# Nanobody interface with a Maribacter lipocalin-like protein

The target was a lipocalin-like protein from Maribacter, possibly a single domain of it. Its site combined helical surface, a stretch of strand and neighbouring loops.

Target sequence: MKKLSLTIIAIGVLFSSCSKDAISDKLDELTGKDALVGKWELVEFNVDEEAAGTYLNLAEDALEKLIEEDCAIVTFEFKEDATLVTENAIDYLEFNAGPTGLIVDCPSEKDIETTMYTYVDGVLKFKDKNGEEISAKASIEADVMTVDAEGLDLPNFNTKGELIFNRK

Starting nanobody (VHH) sequence: DVQLVESGGGLVQPGGSLRLSCVASGFTFDDYNIGWVRQAPGKGLEWVSEIPPRGFKFYADSVKGRFAISRDNAKNTLYLQMNRLKPEDTAVYYCARGEFNGFDFDYAGQGTQVTVSS

Predicted complex (target, then binder):
């Protein structure tokens, strides 16, 4: 019997009581899917400020104040059945010019979408409301998820940088 | 070939409402930021509101809570819903294509007159 560090070959040639369930459990551990499951809320964005003319740079201070006031602008819920529920208030953010800069109220409206996701080798994939594939690097450390902003393609956050989510 | 055609202006009493429309042609509407500027009699241009292809909406302080900008990208049309109109809102309203940052417009329409008077 050939033993490899991957042990993948042994899967295909053994007729034993060793089950597919043990292999499936190990794949889940290797992909890190268990750490992803749960609800995550956007709490920080670190974007490239050298991009002239981006609306995000103009809105940054107002958005940070909303987040400090516990306004849930973007929320992801990853479920064990590979369902992803997104709640997105971005299209309902209305910025007003004030004496000291832009002001924004926490919107009462949001878009809610349900889709299927995969998370393999640190890459989160799912389809948006138009059926287009989203593919973004996402790393998890404890209760913090860091997501590539360009790959996640959220409106106005789709530039170089990172989006930081906290587990709720 | 770039054209922006405004409509929906008129005479209205204070506290009234109007809805402006701007039909765009000659460019890929979905790729551009678009908005409204206005010019009161004898005054310079004033930025009013702007909307990118997706996401955030931006408003001047003077129209806060009274005006709502929207766009229908499938119809190449920009809208401005104006509520609780004041005499100070009297102006020619122009649909403009450009960048929010720096007030940098490259095309504007002919404008539509809004008059708020008792």

All structures and binding outcomes here were predicted by computation, and none was measured. Residues were numbered sequentially along each chain, without an antibody numbering scheme. Each mutant was made from and compared with the parent sequence, meaning the best binder up to that point.

## Around CDR2

The mutation p.Phe56Tyr added a hydroxyl to a binder ring nestled among target Leu56, Ala59, Leu63, Ile90, Leu93, Phe95, Asn156 and Phe157. Predicted affinity decreased. Tyrosine kept the backbone hydrogen bond to target Asn156 but lost contact with Leu56, Leu63, Ile90 and Phe157. This largely hydrophobic pocket probably had little room for a polar tip.

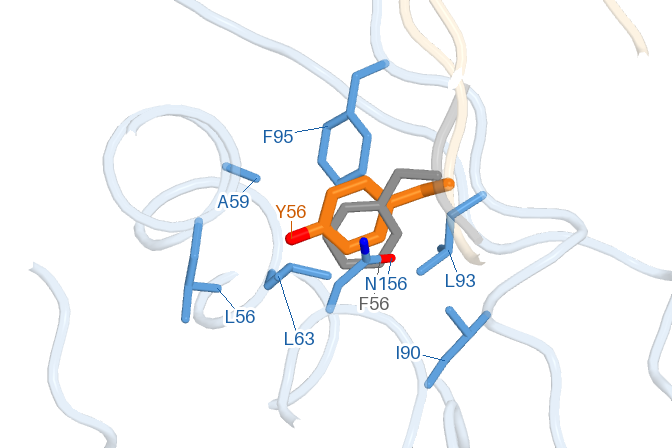
Binder p.Phe56Tyr, with the old side chain in gray, the new one in orange and target residues, including Leu56, Leu63, Ile90 and Phe95, in blue. Only one of the repeated predictions is pictured each time, with dashes for its possible hydrogen bonds; the description keeps to bonds found in a majority of the models.

Binder Arg54 formed a salt bridge with target Asp153, lay against Pro155 and made a backbone hydrogen bond to Asn156. Its replacement in p.Arg54Phe ranked worse. Only the Pro155 contact survived, suggesting that an uncharged ring could not make up for the missing polar bonds.

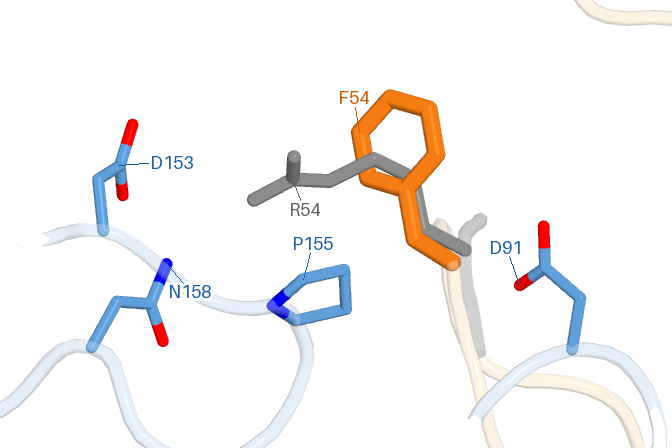
Binder p.Arg54Phe with target Asp91, Asp153, Pro155 and Asn158.

In p.Tyr59Asn, a small amide replaced a binder tyrosine that rested on target Glu94 and paired its backbone with those of Phe95 and Ala97. The modelled interaction got weaker. Asparagine preserved the pairing and added a hydrogen bond to target Asn96, but left Glu94. Hydrogen bonds from binder Arg54 to target Asn156 and from binder Lys57 to target Asp91 also disappeared, so the ring may have helped seat the whole segment.

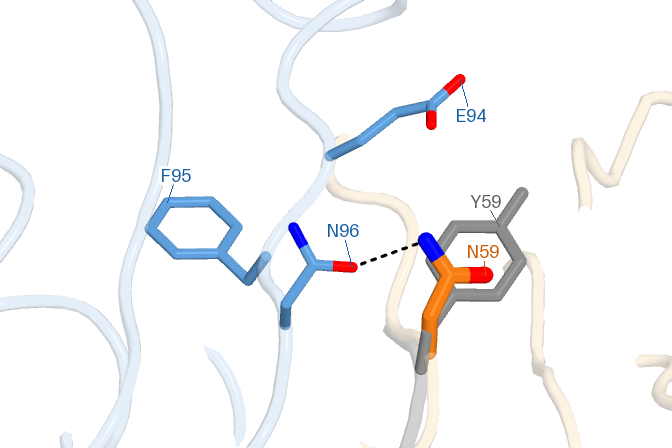
Binder p.Tyr59Asn beside target Glu94, Phe95 and Asn96.

The mutation p.Arg54Leu put a branched hydrocarbon where the binder's arginine met target Asp153, Pro155 and Asn156. It was predicted to be very harmful. No reliable binding arrangement emerged, so new contacts could not be assigned, though losing the charge that paired with Asp153 was a plausible cause.

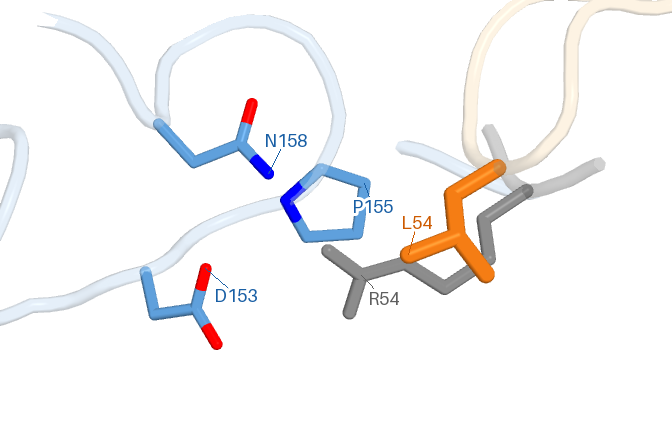
Binder p.Arg54Leu with target Asp153, Pro155 and Asn158.

## The CDR3 edge

Binder Phe100, changed by p.Phe100Leu, had no consistent contact with the target. The mutant ranked about the same, and the parent sequence was kept. Leucine only grazed target Thr54, suggesting a peripheral side chain. The backbone hydrogen bond from binder Arg54 to target Asn156 was lost here too, so that loss alone was apparently tolerable.

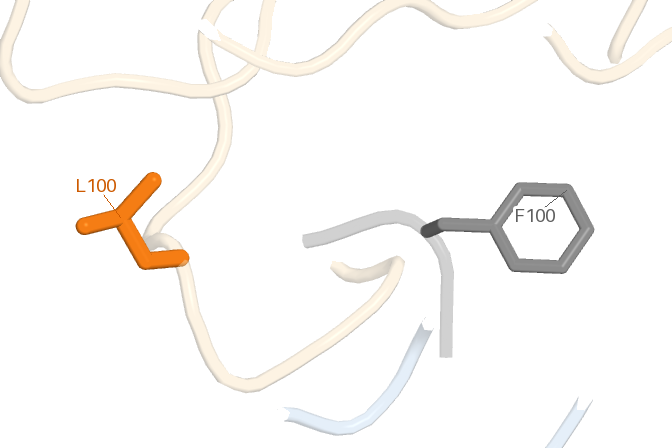
Binder p.Phe100Leu, with the old binder laid onto the new pose and no target residue near enough to draw.

## The CDR2 turn and adjoining strand

The mutation p.Gly55Val added a side chain to a binder residue whose backbone hydrogen-bonded to target Asp91. It was expected to reduce affinity. Valine lost that bond and touched target Pro155, while neighbouring binder Arg54 lost its contacts with Asp153, Pro155 and Asn156. The added bulk probably displaced the arginine or distorted a turn suited to glycine.

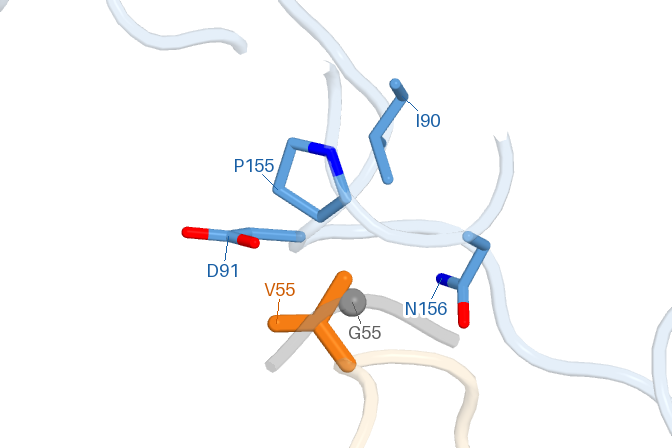
Binder p.Gly55Val among target Ile90, Asp91, Pro155 and Asn156.

Binder Pro52 sat against target Tyr55 until p.Pro52Thr exchanged its ring for a polar, branched side chain. Predicted affinity decreased sharply, and the binder could not be placed with confidence. Proline may have supplied both a nonpolar surface for the tyrosine and a restraint on the loop's shape.

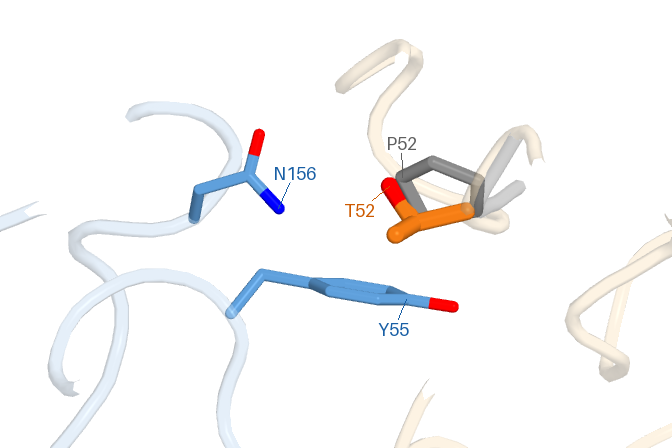
Binder p.Pro52Thr laid onto the earlier design's pose, with target Tyr55 and Asn156.

With p.Arg54Ser, a short polar residue replaced the binder arginine that engaged target Asp153, Pro155 and Asn156. This mutant ranked far worse and gave no dependable model of the complex. Aromatic, aliphatic and polar replacements had all fallen behind, pointing to a need for arginine's charge and reach.

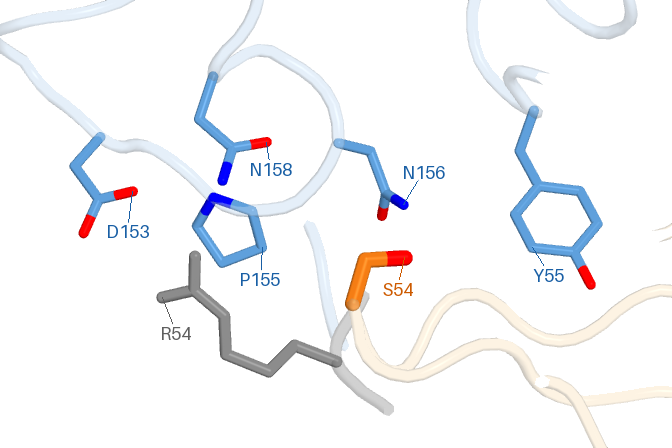
Binder p.Arg54Ser laid onto the earlier design's pose, near target residues including Asp153, Pro155 and Asn156.

The mutation p.Phe58Trp enlarged a binder ring that touched target Tyr55, Phe95 and Leu102. It was predicted to be harmful. Tryptophan kept those neighbours and reached target Leu58, but binder Arg54 and Lys57 lost their respective hydrogen bonds to target Asn156 and Asp91. The larger ring may have gained its contact by nudging the segment out of place.

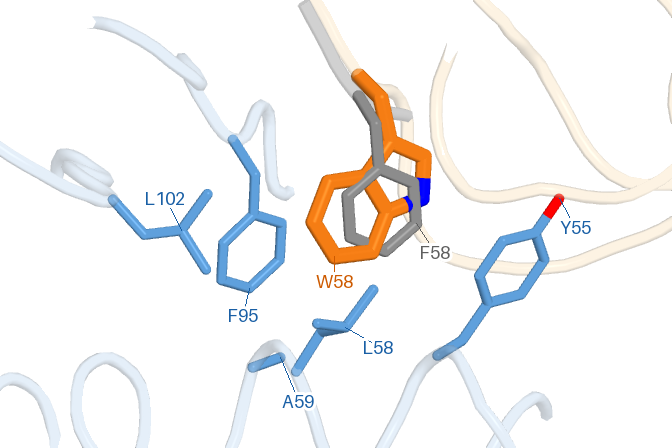
Binder p.Phe58Trp with target Tyr55, Leu58, Ala59, Phe95 and Leu102.

## Around the target's Tyr55 helix

Binder Gly102 made no persistent target contact, and p.Gly102Pro replaced this flexible CDR3 residue with a rigid ring. The modelled interaction got stronger, and the mutant became the parent sequence. Proline lay against target Gly53, Thr54, Tyr55 and Leu58. Covering the start of this helix probably helped, and stiffening the loop may also have contributed.

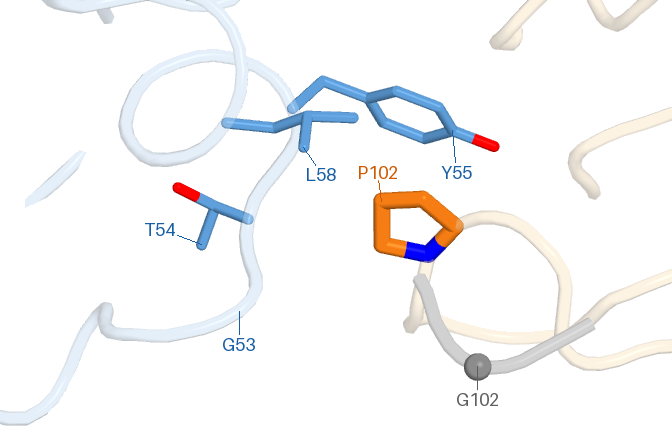
Binder p.Gly102Pro, with the old binder laid onto the new pose beside target Gly53, Thr54, Tyr55 and Leu58.

In that parent sequence, binder Phe58 touched target Tyr55, Leu58, Phe95 and Leu102. Removing its ring through p.Phe58Ile was expected to reduce affinity greatly. Isoleucine kept all those neighbours except Leu58. Elsewhere, binder Asn33 and Arg54 lost their respective hydrogen bonds to target Tyr55 and Asn156, and binder Phe56 parted from target Leu56. A new salt bridge between binder Lys57 and target Glu94 did not compensate. Together with the tryptophan result, this suggested that the space suited phenylalanine's particular size and flat shape.

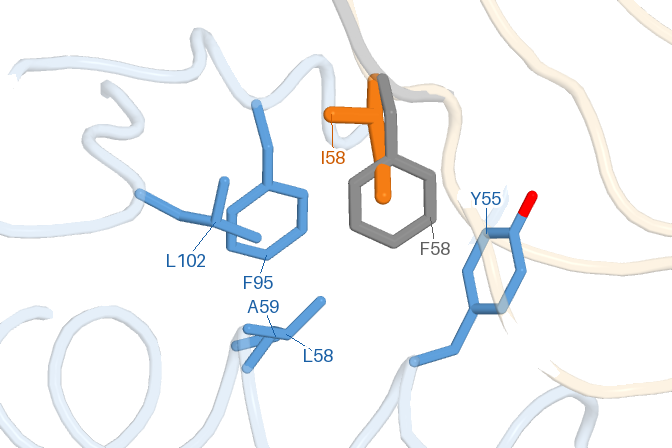
Binder p.Phe58Ile with target Tyr55, Leu58, Ala59, Phe95 and Leu102.

The mutation p.Asn33Ala trimmed a binder CDR1 residue that both touched and hydrogen-bonded to target Tyr55. Predicted affinity increased, and the mutation was carried forward alongside Pro102. Alanine still touched Tyr55 without the hydrogen bond, and binder Phe58 gained contact with target Ala59. Because binder Glu50 already offered the tyrosine a polar partner, a small methyl group may have fitted better than a confined amide.

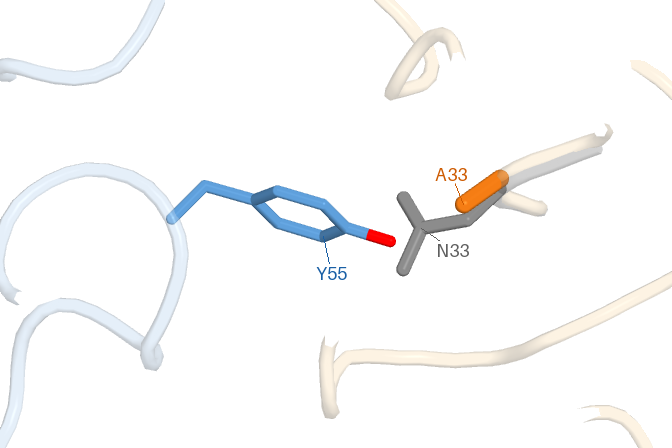
Binder p.Asn33Ala next to target Tyr55.

A double mutant combined p.Ala33Glu and p.Phe58Asn. Both original binder residues touched target Tyr55, and Phe58 also met Leu58, Ala59, Phe95 and Leu102. The modelled interaction got much weaker, leaving no trustworthy bound structure. Adding charge and polarity probably disrupted the nonpolar packing around Tyr55, although neither mutation could be blamed individually.

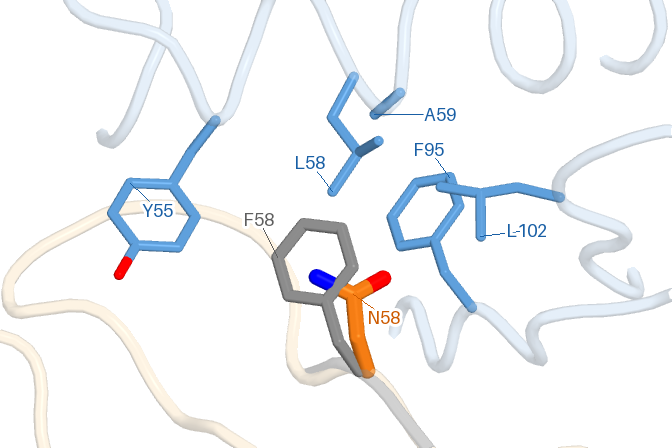
Binder p.Phe58Asn, with the mutant laid onto the earlier design's pose beside target Tyr55, Leu58, Ala59, Phe95 and Leu102.

The mutations p.Ile34Met and p.Pro102Leu were also made together. Binder Ile34 had no stable target contact, whereas Pro102 by then rested on target Thr54, Tyr55 and Leu58. The pair was predicted to be helpful, and both entered the parent sequence.

Met34 likewise made no lasting contact. Binder Leu102 lay against target Tyr55 and Leu58 and formed a backbone hydrogen bond to Thr54, whose own backbone now paired with that of binder Phe100. Meanwhile, binder Lys57 lost its packing against target Glu94, and binder Phe58 drew away from target Leu58 and Ala59. Replacing proline frees a backbone NH and may have let CDR3 bond to the helix, but an indirect contribution from methionine could not be excluded.

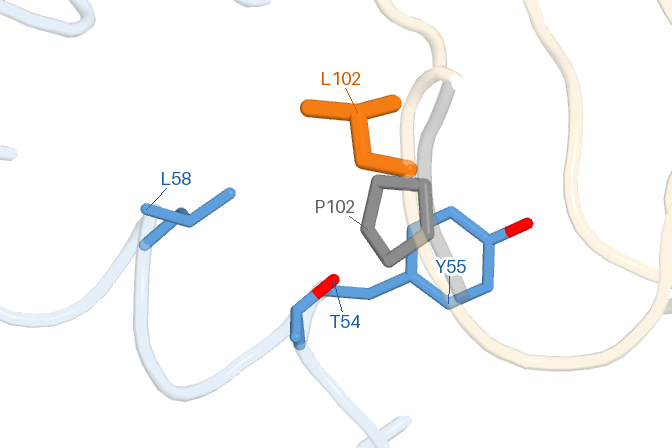
Binder p.Pro102Leu with target Thr54, Tyr55 and Leu58.

The mutation p.Phe100Leu recurred in this background, where binder Phe100 shared a backbone hydrogen bond with target Thr54. Predicted affinity was essentially unchanged, so phenylalanine stayed. Leucine lost that bond and touched target Tyr55, possibly an even exchange.

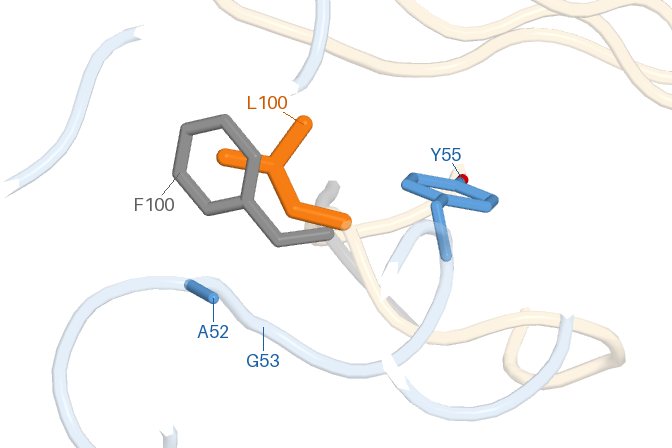
Binder p.Phe100Leu near target Ala52, Gly53 and Tyr55.

## The whole interface

The best design carried p.Asn33Ala, p.Ile34Met and p.Gly102Leu relative to the start. It ranked far better than the starting nanobody, and its interface was predicted with confidence.

Final sequence: DVQLVESGGGLVQPGGSLRLSCVASGFTFDDYAMGWVRQAPGKGLEWVSEIPPRGFKFYADSVKGRFAISRDNAKNTLYLQMNRLKPEDTAVYYCARGEFNLFDFDYAGQGTQVTVSS

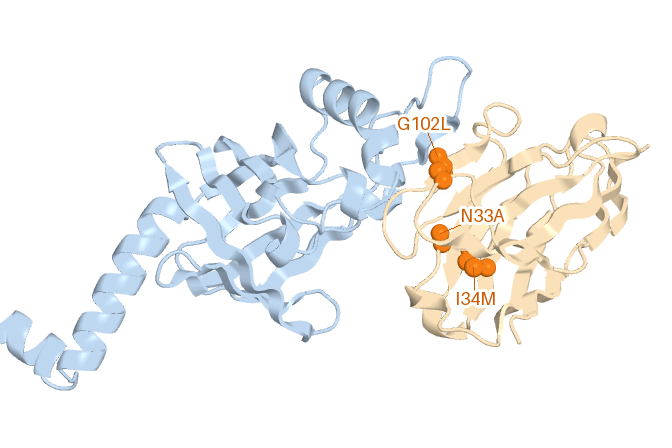
The whole final complex, with the target in pale blue, the binder in pale orange and side chains that differ from the start as orange spheres.

The predictions favored a binder anchored around CDR2, with Phe56 in the hydrophobic pocket, Phe58 against target Tyr55, Phe95 and Leu102, and Arg54 paired with target Asp153. Binder Pro52 and Gly55 appeared to support that arrangement. Binder Lys57 and Tyr59 supplied backbone hydrogen bonds along target Leu93 to Ala97, with tyrosine preferred over asparagine at position 59.

Around target Tyr55, the favored combination was a small nonpolar residue at binder position 33 and a hydrophobic one at 102, with CDR3 backbone bonds to target Thr54. Binder Glu50 hydrogen-bonded to the tyrosine but was never varied, Met34 was never tested alone, and position 100 accepted either phenylalanine or leucine.

The predictions argued against removing the binder's charge at 54, adding bulk at 55, replacing proline with threonine at 52, putting a hydroxyl on the ring at 56, or changing the size and shape of the ring at 58. Extra contacts gained while disturbing these anchors did not improve predicted affinity.